The target is the response regulator of the two-component system associated with tetrathionate reductase in Yersinia, and the sequence used may cover only part of the protein. The site is a patch of helical surface with a short connecting loop, approached by a helical minibinder of 90 residues. All structures and outcomes here come from computational prediction, and none has been measured in an experiment.

Target sequence: MKLGAVDFLQKPVATAPLIAALQQGFQQSEQLITRRQVQQRYASLTPREQMIAQWVMQGLINRDIADRACVSVRTVEVHRAKVMEKMAVNNLAELVSMLSPIQ

Starting binder: SEAEIFERVMRVAKKVKKLIDRAVSDEKKIDRVIDRLIELIKKASQSQKPYFLEVIEDMIGDVIYLGDPALAYLLKKLKEARDKVKKMLQ

This is the structural model for those sequences.
């Protein structure tokens, strides 16, 4: 359990509002950096890759994506691999988690 | 609207995909469909044209991968269409 460092600092006297303000600023700063990184990765996708990523987010299987994209399933698989590589994710769940906040 | 033009281009792109899947070699039919595709892409906004260029490039890759001699004329016309769309983006 990794709560020990916070517990050791638990006795700041009469500064609960300060602690809450620091936690909120921490969380906002972390989210901003993460959002910027995701936006930069997404911007590195070609227009085709961006559209395919959106269809993946909608839950379409490769055959449905290939039909919409007017290409072979093989070509869809190539584009999905590029999306995964450029977004630095290893599976669909990570992709969905990363892209949902910026949709 | 851009959405209407996108739909029209993609409807013709589906016809090209069918020509690929069916290994159609009828040059007159191929010319008609490819010329229509180029005409519609020309009317699209400059921001949409890179997407359509990629559609054409993907189709070229699919045809090359298939390696079917019956597709030789369609491949030639797709490459010509790619080059024309590239010039539209200059």
């Amino acid at each position: 359990m990794k709560l020990g460092a916070v517990d050791f600092l638990q006795k700041p006297v009469a500064t609960a509002p300060l602690i809450a303000a620091l936690q909120q600023g921490f969380q906002q700063s972390e989210q901003l950096i993460t959002r910027r990184q995701v936006q930069q990765r997404y911007a590195s996708l070609t227009p085709r890759e961006q559209m395919i990523a959106q269809w993946v987010m909608q839950g379409l299987i490769n055959r449905d994506i290939a039909d919409r994209a007017c290409v072979s399933v093989r070509t869809v698989e190539v584009h999905r691999a590029k999306v995964m590589e450029k977004m630095a994710v290893n599976n669909l769940a990570e992709l969905v988690s990363m892209l949902s906040p910026i949709q | 609207s851009e959405a209407e033009i996108f739909e029209r281009v993609m409807r013709v792109a589906k016809k090209v995909k069918k020509l690929i899947d069916r290994a159609v070699s009828d040059e007159k039919k191929i010319d008609r469909v490819i010329d229509r595709l180029i005409e519609l892409i020309k009317k699209a906004s400059q921001s949409q044209k890179p997407y359509f260029l990629e559609v054409i490039e993907d189709m070229i890759g699919d045809v090359i991968y298939l390696g079917d001699p019956a597709l030789a004329y369609l491949l030639k016309k797709l490459k010509e269409a790619r080059d024309k769309v590239k010039k539209m983006l200059q």

On the target, Pro47, Arg48 and Met51 form one side of the site. Cys70, Val71 and Ser72 make up the loop, and Arg74, Thr75 and His79 lie in the helix after it. The binder meets this surface with its first helix (including positions 6 to 17) and its third (including 51 to 65). Every swap is in the binder, and each trial is compared with the current lead, initially the starting design.

The first trial swaps Lys17 to Phe, Tyr51 to Thr, Asp58 to His and Tyr65 to Asp. Lys17 lies against the target loop, Tyr51 covers target Pro47, Arg48 and Met51, and Tyr65 rests on target Arg74. Asp58 forms a salt bridge with target Arg48 and a hydrogen bond with His79. The modelled interaction gets much weaker, with no reliable pose. Losing the salt bridge is one plausible cause among several.

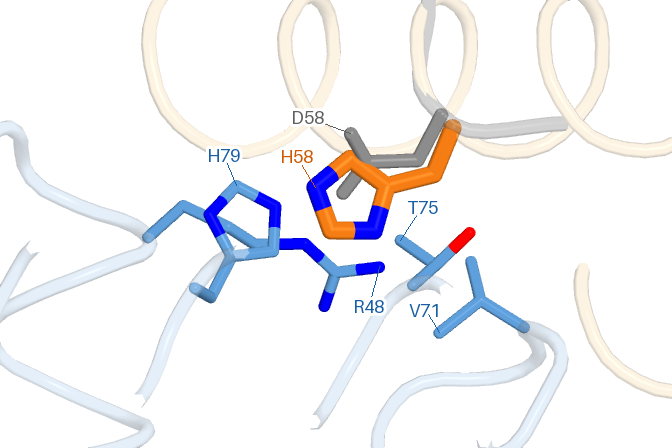
Asp58 to His near target Arg48, Val71, Thr75 and His79, with the old side chain gray, the new one orange and target residues blue. In every panel, a dashed line is a polar contact in that particular model; some don't hold up in repeat predictions, and the text doesn't count them.

Trial 2 changes Lys14, which touches target Cys70, to Arg, and Asp58, the partner of target Arg48, to Tyr. This is a far poorer predicted binder that cannot be placed with confidence. A bulky, neutral ring probably makes a poor substitute for a carboxylate beside arginine.

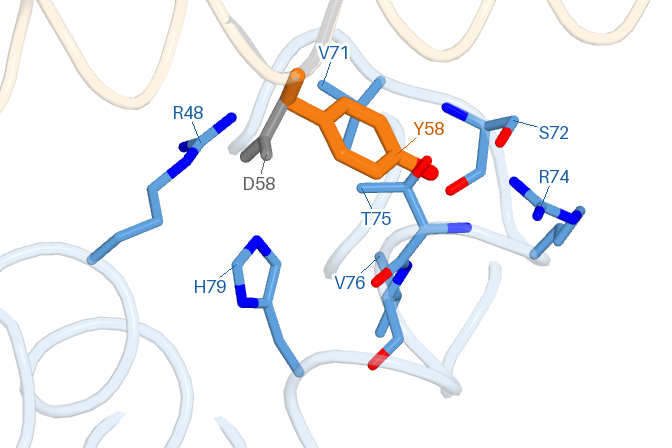
Asp58 to Tyr, with target Arg48, Val71, Thr75 and His79 among its neighbors.

Trial 3 combines Lys17 to Ala with Asp62 to Arg. Lys17 contacts target Cys70 and Val71, while Asp62 hydrogen-bonds to target Thr75 and to both side chain and backbone of Ser72. The pair is expected to hurt badly, and the pose becomes uncertain. Arginine cannot accept those hydrogen bonds as aspartate does, and it may be repelled by target Arg74.

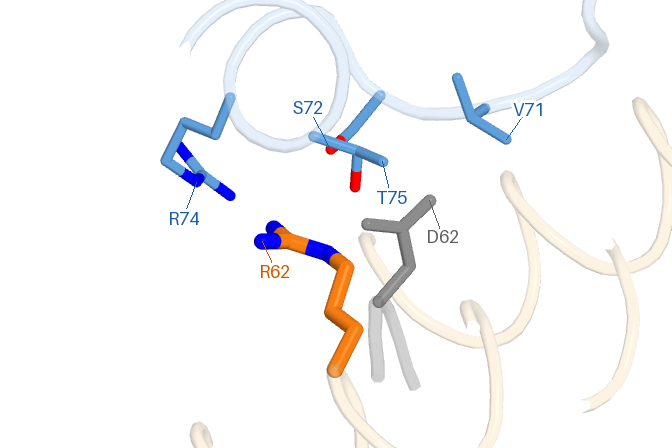
Asp62 to Arg beside target Val71, Ser72, Arg74 and Thr75.

In trial 4, Glu54 goes to Pro, Val55 to Ala, Asp58 to Glu and Tyr65 to Phe. The first three all touch target Arg48, Glu54 also hydrogen-bonds to target Thr46, and Tyr65 meets target Arg74. By the score, the variant is far inferior. No dependable pose emerges, perhaps because proline disrupts the binder's third helix.

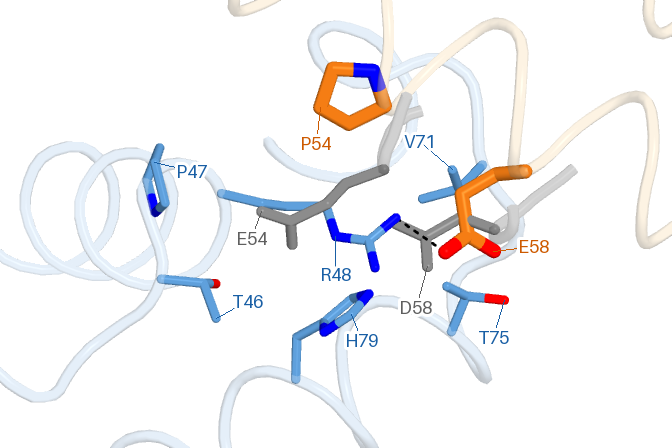
Asp58 to Glu and Glu54 to Pro, facing target Thr46, Arg48 and His79.

Trial 5 pairs Lys14 to Arg, next to target Cys70, with Asp58 to Glu, between target Arg48 and His79. The modelled interaction gets stronger, and this becomes the current lead. Arg14 still touches Cys70. Glu58 keeps the salt bridge, the hydrogen bond and the contacts with target Val71 and Thr75, and it also packs along Arg48. Its extra methylene may give a better fit with the same charge, though Arg14 could share the credit.

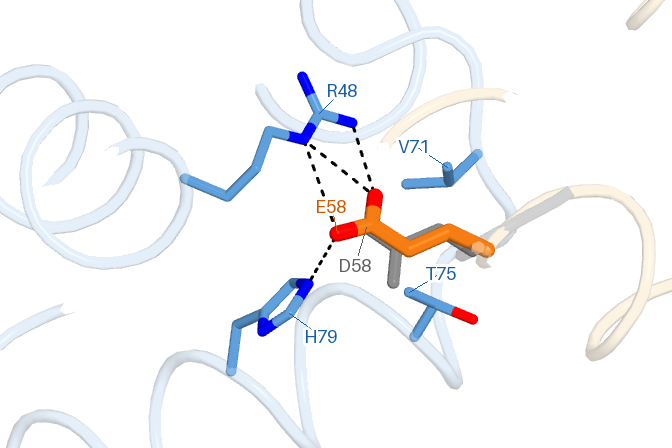
Asp58 to Glu among target Arg48, Val71, Thr75 and His79.

Trial 6 makes the swaps Ala13 to Leu, Lys17 to Val, Glu54 to Ala and Met59 to Phe. Glu54 now just leans on target Arg48, and the other three surround target Cys70. The result is expected to be a much weaker binder, without a settled pose. Larger side chains at 13 and 59 may crowd the loop.

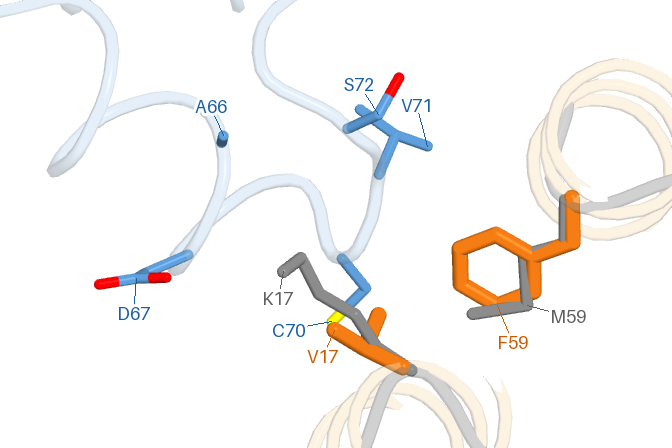
Lys17 to Val and Met59 to Phe around target Cys70, Val71 and Ser72.

Trial 7 takes Tyr51 to Phe and Val55 to Gln. In the current lead both lie on target Arg48, and Tyr51 also hydrogen-bonds to it and touches target Pro47. These swaps are expected to hurt greatly, leaving no trustworthy pose. Removing the hydroxyl and replacing a compact nonpolar neighbor may together unsettle the packing around Arg48.

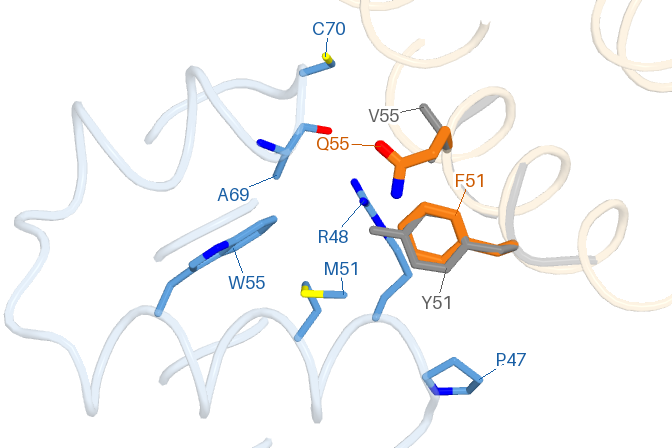
Tyr51 to Phe and Val55 to Gln near target Pro47, Arg48 and Met51.

For trial 8, Met10 changes to Val and Asp62 to Leu. Met10 reaches target Cys70, and Asp62 bonds to target Ser72 and Thr75. The variant is a much poorer predicted binder, and its placement is unresolved. Leucine is close to aspartate in shape but its side chain forms no hydrogen bonds, which could account for the loss.

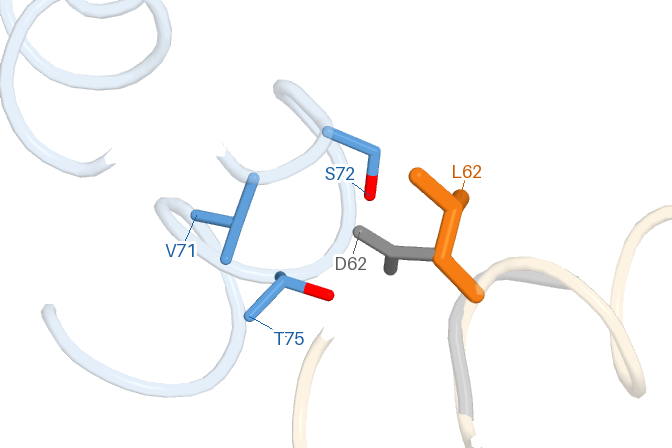
Asp62 to Leu next to target Val71, Ser72 and Thr75.

Trial 9 swaps Ala13 to Leu, Tyr51 to Ala, Val55 to Leu and Tyr65 to His. Ala13 adjoins target Cys70, Tyr51 and Val55 flank target Arg48, and Tyr65 touches target Arg74. The modelled interaction weakens sharply and no clear pose remains. Alanine probably leaves bare the surface that the ring at 51 covers.

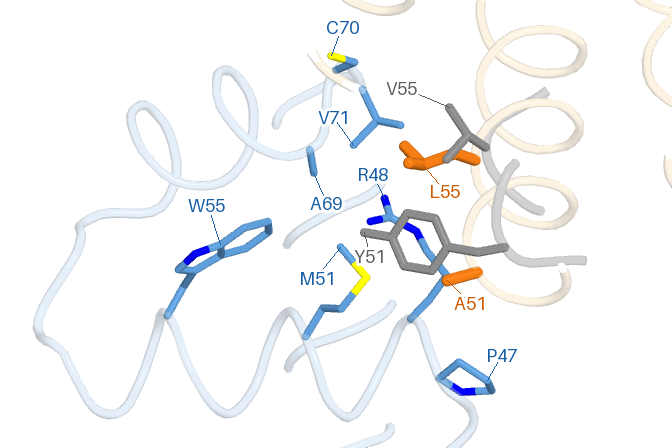
Tyr51 to Ala and Val55 to Leu opposite target Pro47, Arg48 and Met51.

Trial 10 replaces both interface tyrosines, Tyr51 with Phe and Tyr65 with Arg. The former hydrogen-bonds to target Arg48, and the latter rests on target Arg74. This design is far inferior by the score and has no convincing pose. It gives up a hydroxyl and adds positive charge near an arginine, but the contacts do not establish a cause.

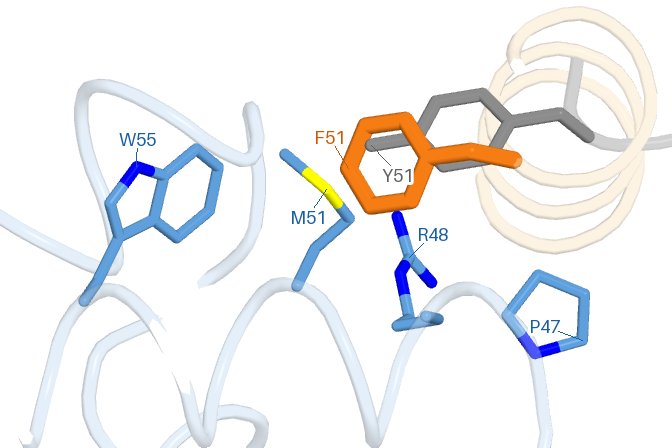
Tyr51 to Phe by target Pro47, Arg48, Met51 and Trp55.

In trial 11, Met10 becomes Pro, Glu54 becomes Ser, Glu58 reverts to Asp and Tyr65 becomes Phe. Met10 contacts target Cys70, both glutamates contact target Arg48, and Tyr65 contacts target Arg74. The set is expected to hurt severely, and the binder is no longer reliably positioned. Proline within the first helix is a likely contributor.

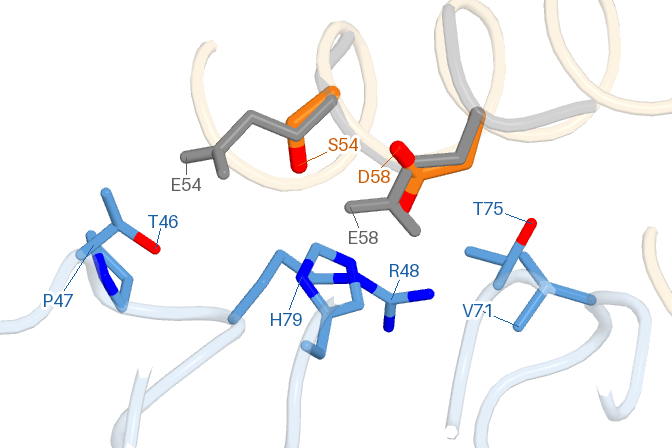
Glu58 to Asp and Glu54 to Ser near target Thr46, Arg48 and His79.

Trial 12 brings together Tyr51 to Phe, Glu57 to Lys, Met59 to Gln and Tyr65 to Arg. Tyr51 sits on target Pro47 and Arg48, Met59 on target Cys70 and Tyr65 on target Arg74, while Glu57 has no lasting target contact. This is a better predicted binder, and all four swaps pass into the current lead.

Phe51 loses the hydrogen bond but keeps its packing and reaches target Met51, as does the unchanged binder Phe6. Gln59 hydrogen-bonds to the backbone of Cys70, Arg65 lies against Arg74 despite their like charges, and Lys57 makes no steady contact. Since Phe51 and Arg65 fare badly in trial 10, the difference lies with Gln59, Lys57 or both. The new backbone hydrogen bond is the more direct explanation, but it is not tested alone.

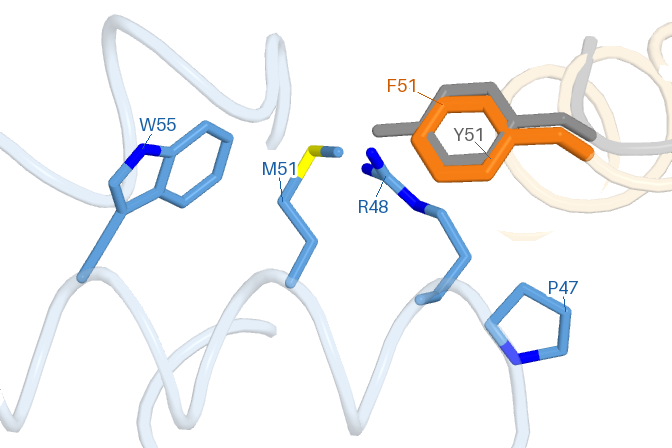
Tyr51 to Phe, shown with target Pro47, Arg48, Met51 and Trp55.

Trial 13 changes Lys17 to Leu and Glu58 to Asp. Lys17 runs along target Cys70 and Val71, and Glu58 links target Arg48 and His79. The modelled interaction gets far weaker, with no firm pose. Aspartate supports a pose in the starting design, so suspicion falls more on losing the long, charged lysine.

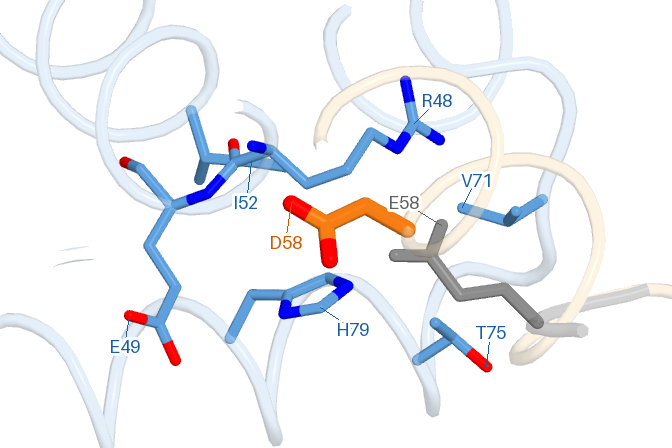
Glu58 to Asp, with target Arg48, Val71, Thr75 and His79 nearby.

Trial 14 tries Phe6 to Trp, Lys17 to Glu, Phe51 to Tyr and Asp62 to Leu. Both phenylalanines touch target Met51, Lys17 touches the target loop, and Asp62 bonds to target Ser72 and Thr75. A much weaker binder is expected, and its pose is in doubt. Leu62 again removes hydrogen bonding, and Glu17 may be repelled by target Asp67.

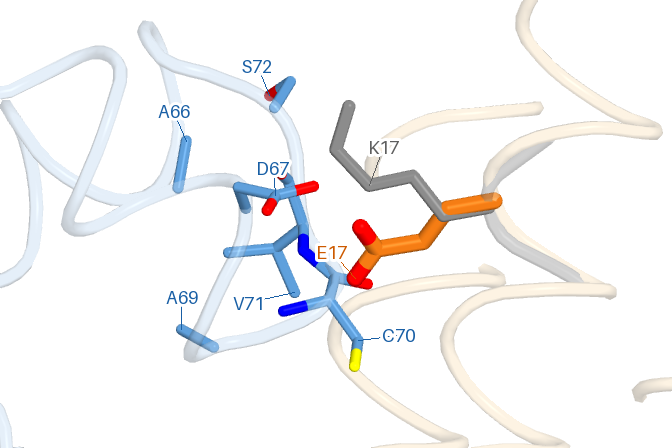
Lys17 to Glu near target Asp67, Cys70 and Val71.

Trial 15 swaps Phe6, on target Met51, to Leu, and Asp62, at target Ser72 and Thr75, to Ser. By the score it is greatly inferior, and no pose is well supported. Serine is polar, but probably lacks the reach and charge to replace the carboxylate. The smaller residue at 6 may also matter.

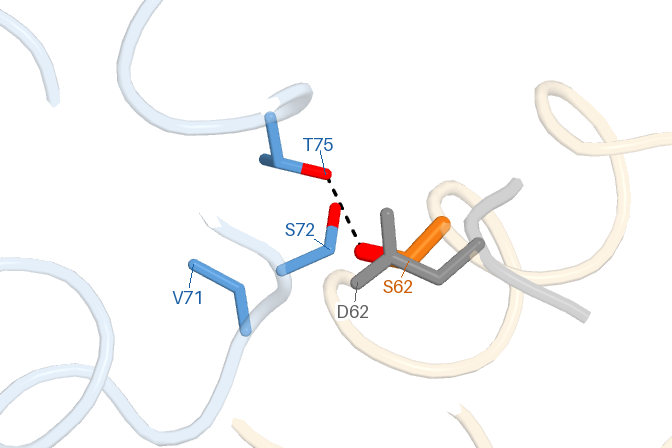
Asp62 to Ser beside target Val71, Ser72 and Thr75.

In trial 16, Arg14 goes to Tyr and Lys17 to Leu. Arg14 now only grazes target Asp67, Arg68 and Cys70, whereas Lys17 lies on target Cys70 and Val71. The swaps are expected to hurt a great deal, and the placement becomes unreliable. Leu17 is shared with trial 13, which again suggests that a nonpolar residue cannot stand in for this lysine.

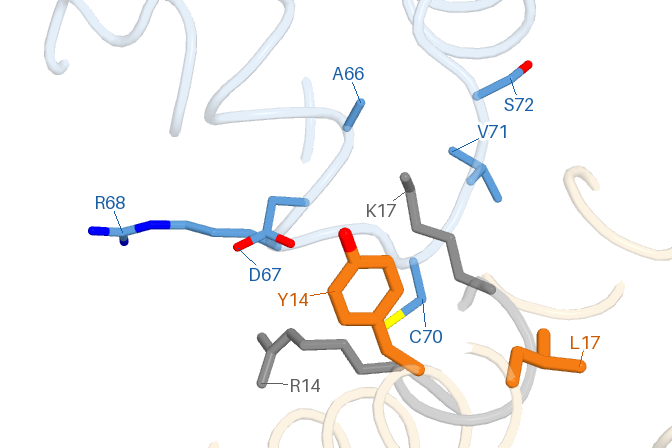
Lys17 to Leu and Arg14 to Tyr near target Asp67, Arg68, Cys70 and Val71.

Trial 17 combines Phe6 to Leu, Phe51 to Tyr, Glu58 to Asp and Arg65 to Asp. The rings contact target Met51, Glu58 pairs with target Arg48, and Arg65 adjoins target Arg74. The outcome is a far poorer predicted binder with no definite pose. Packing on Met51 may suffer, and offering Arg74 an opposite charge does not rescue the design.

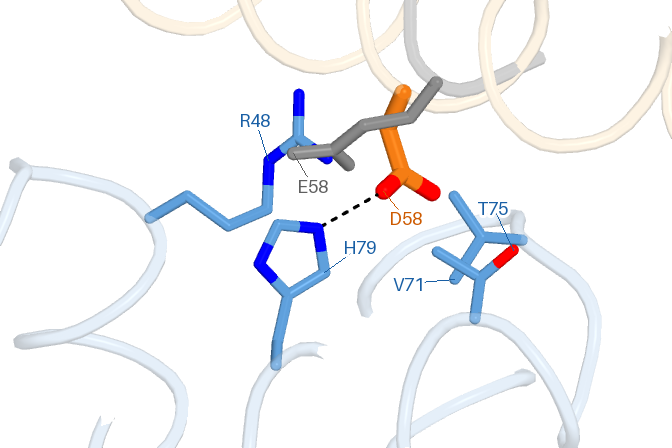
Glu58 to Asp opposite target Arg48, Val71, Thr75 and His79.

Trial 18 swaps Ser25 to Thr, Ile38 to Ala, Gln46 to Lys and Glu58 to Asp. Only Glu58 has steady target contacts, with Arg48, Val71, Thr75 and His79. The modelled interaction gets weaker. Asp58 keeps the salt bridge and hydrogen bond but loses the packing along Arg48, while binder Arg14 settles on target Cys70. This fits a preference for glutamate, although the other swaps, especially Ala38 in the second helix, could affect the fold.

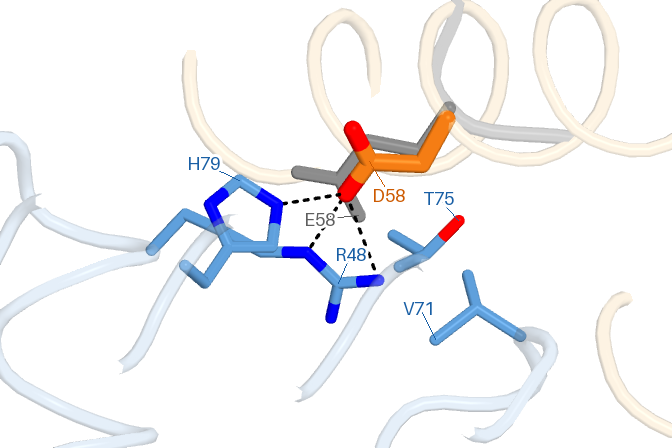
Glu58 to Asp amid target Arg48, Val71, Thr75 and His79.

The best design overall comes from trial 12. It carries Arg14 and Glu58 from trial 5 along with Phe51, Lys57, Gln59 and Arg65. It has a confidently modelled interface and is expected to be a much stronger binder than the starting design.

Final binder: SEAEIFERVMRVARKVKKLIDRAVSDEKKIDRVIDRLIELIKKASQSQKPFFLEVIKEQIGDVIRLGDPALAYLLKKLKEARDKVKKMLQ

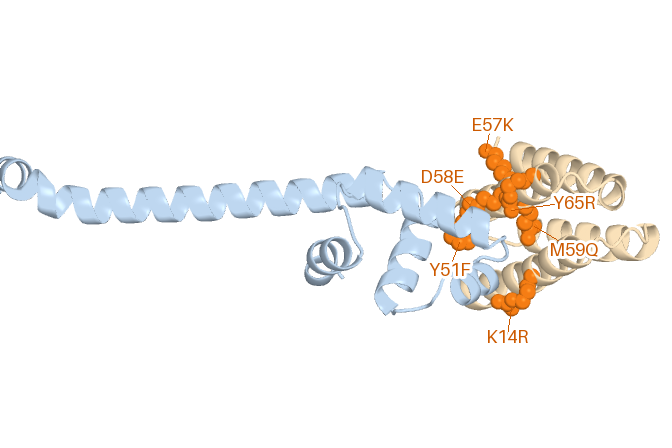
The whole final complex, with the target pale blue, the binder pale orange and side chains that differ from the start as orange spheres.

The predictions favor a binder with two acidic anchors on its third helix. Position 58 needs a carboxylate between target Arg48 and His79, preferably glutamate, and position 62 needs aspartate for target Ser72 and Thr75. Beside them, the predictions favor an aromatic ring at 51 over target Pro47, Arg48 and Met51, supported by binder Phe6, Glu54 and Val55. Around target Cys70 they favor Met10, a small Ala13, the long Lys17 and a Gln59 that can bond to the backbone. Arginine at 65 is tolerated beside target Arg74 in this setting, with no evidence that it helps on its own.

The predictions argue against losing either acid, replacing Lys17, enlarging Ala13 or putting proline in the contact helices. Every trial changes several residues, so these preferences are inferences, and the same swap can fare very differently depending on what accompanies it.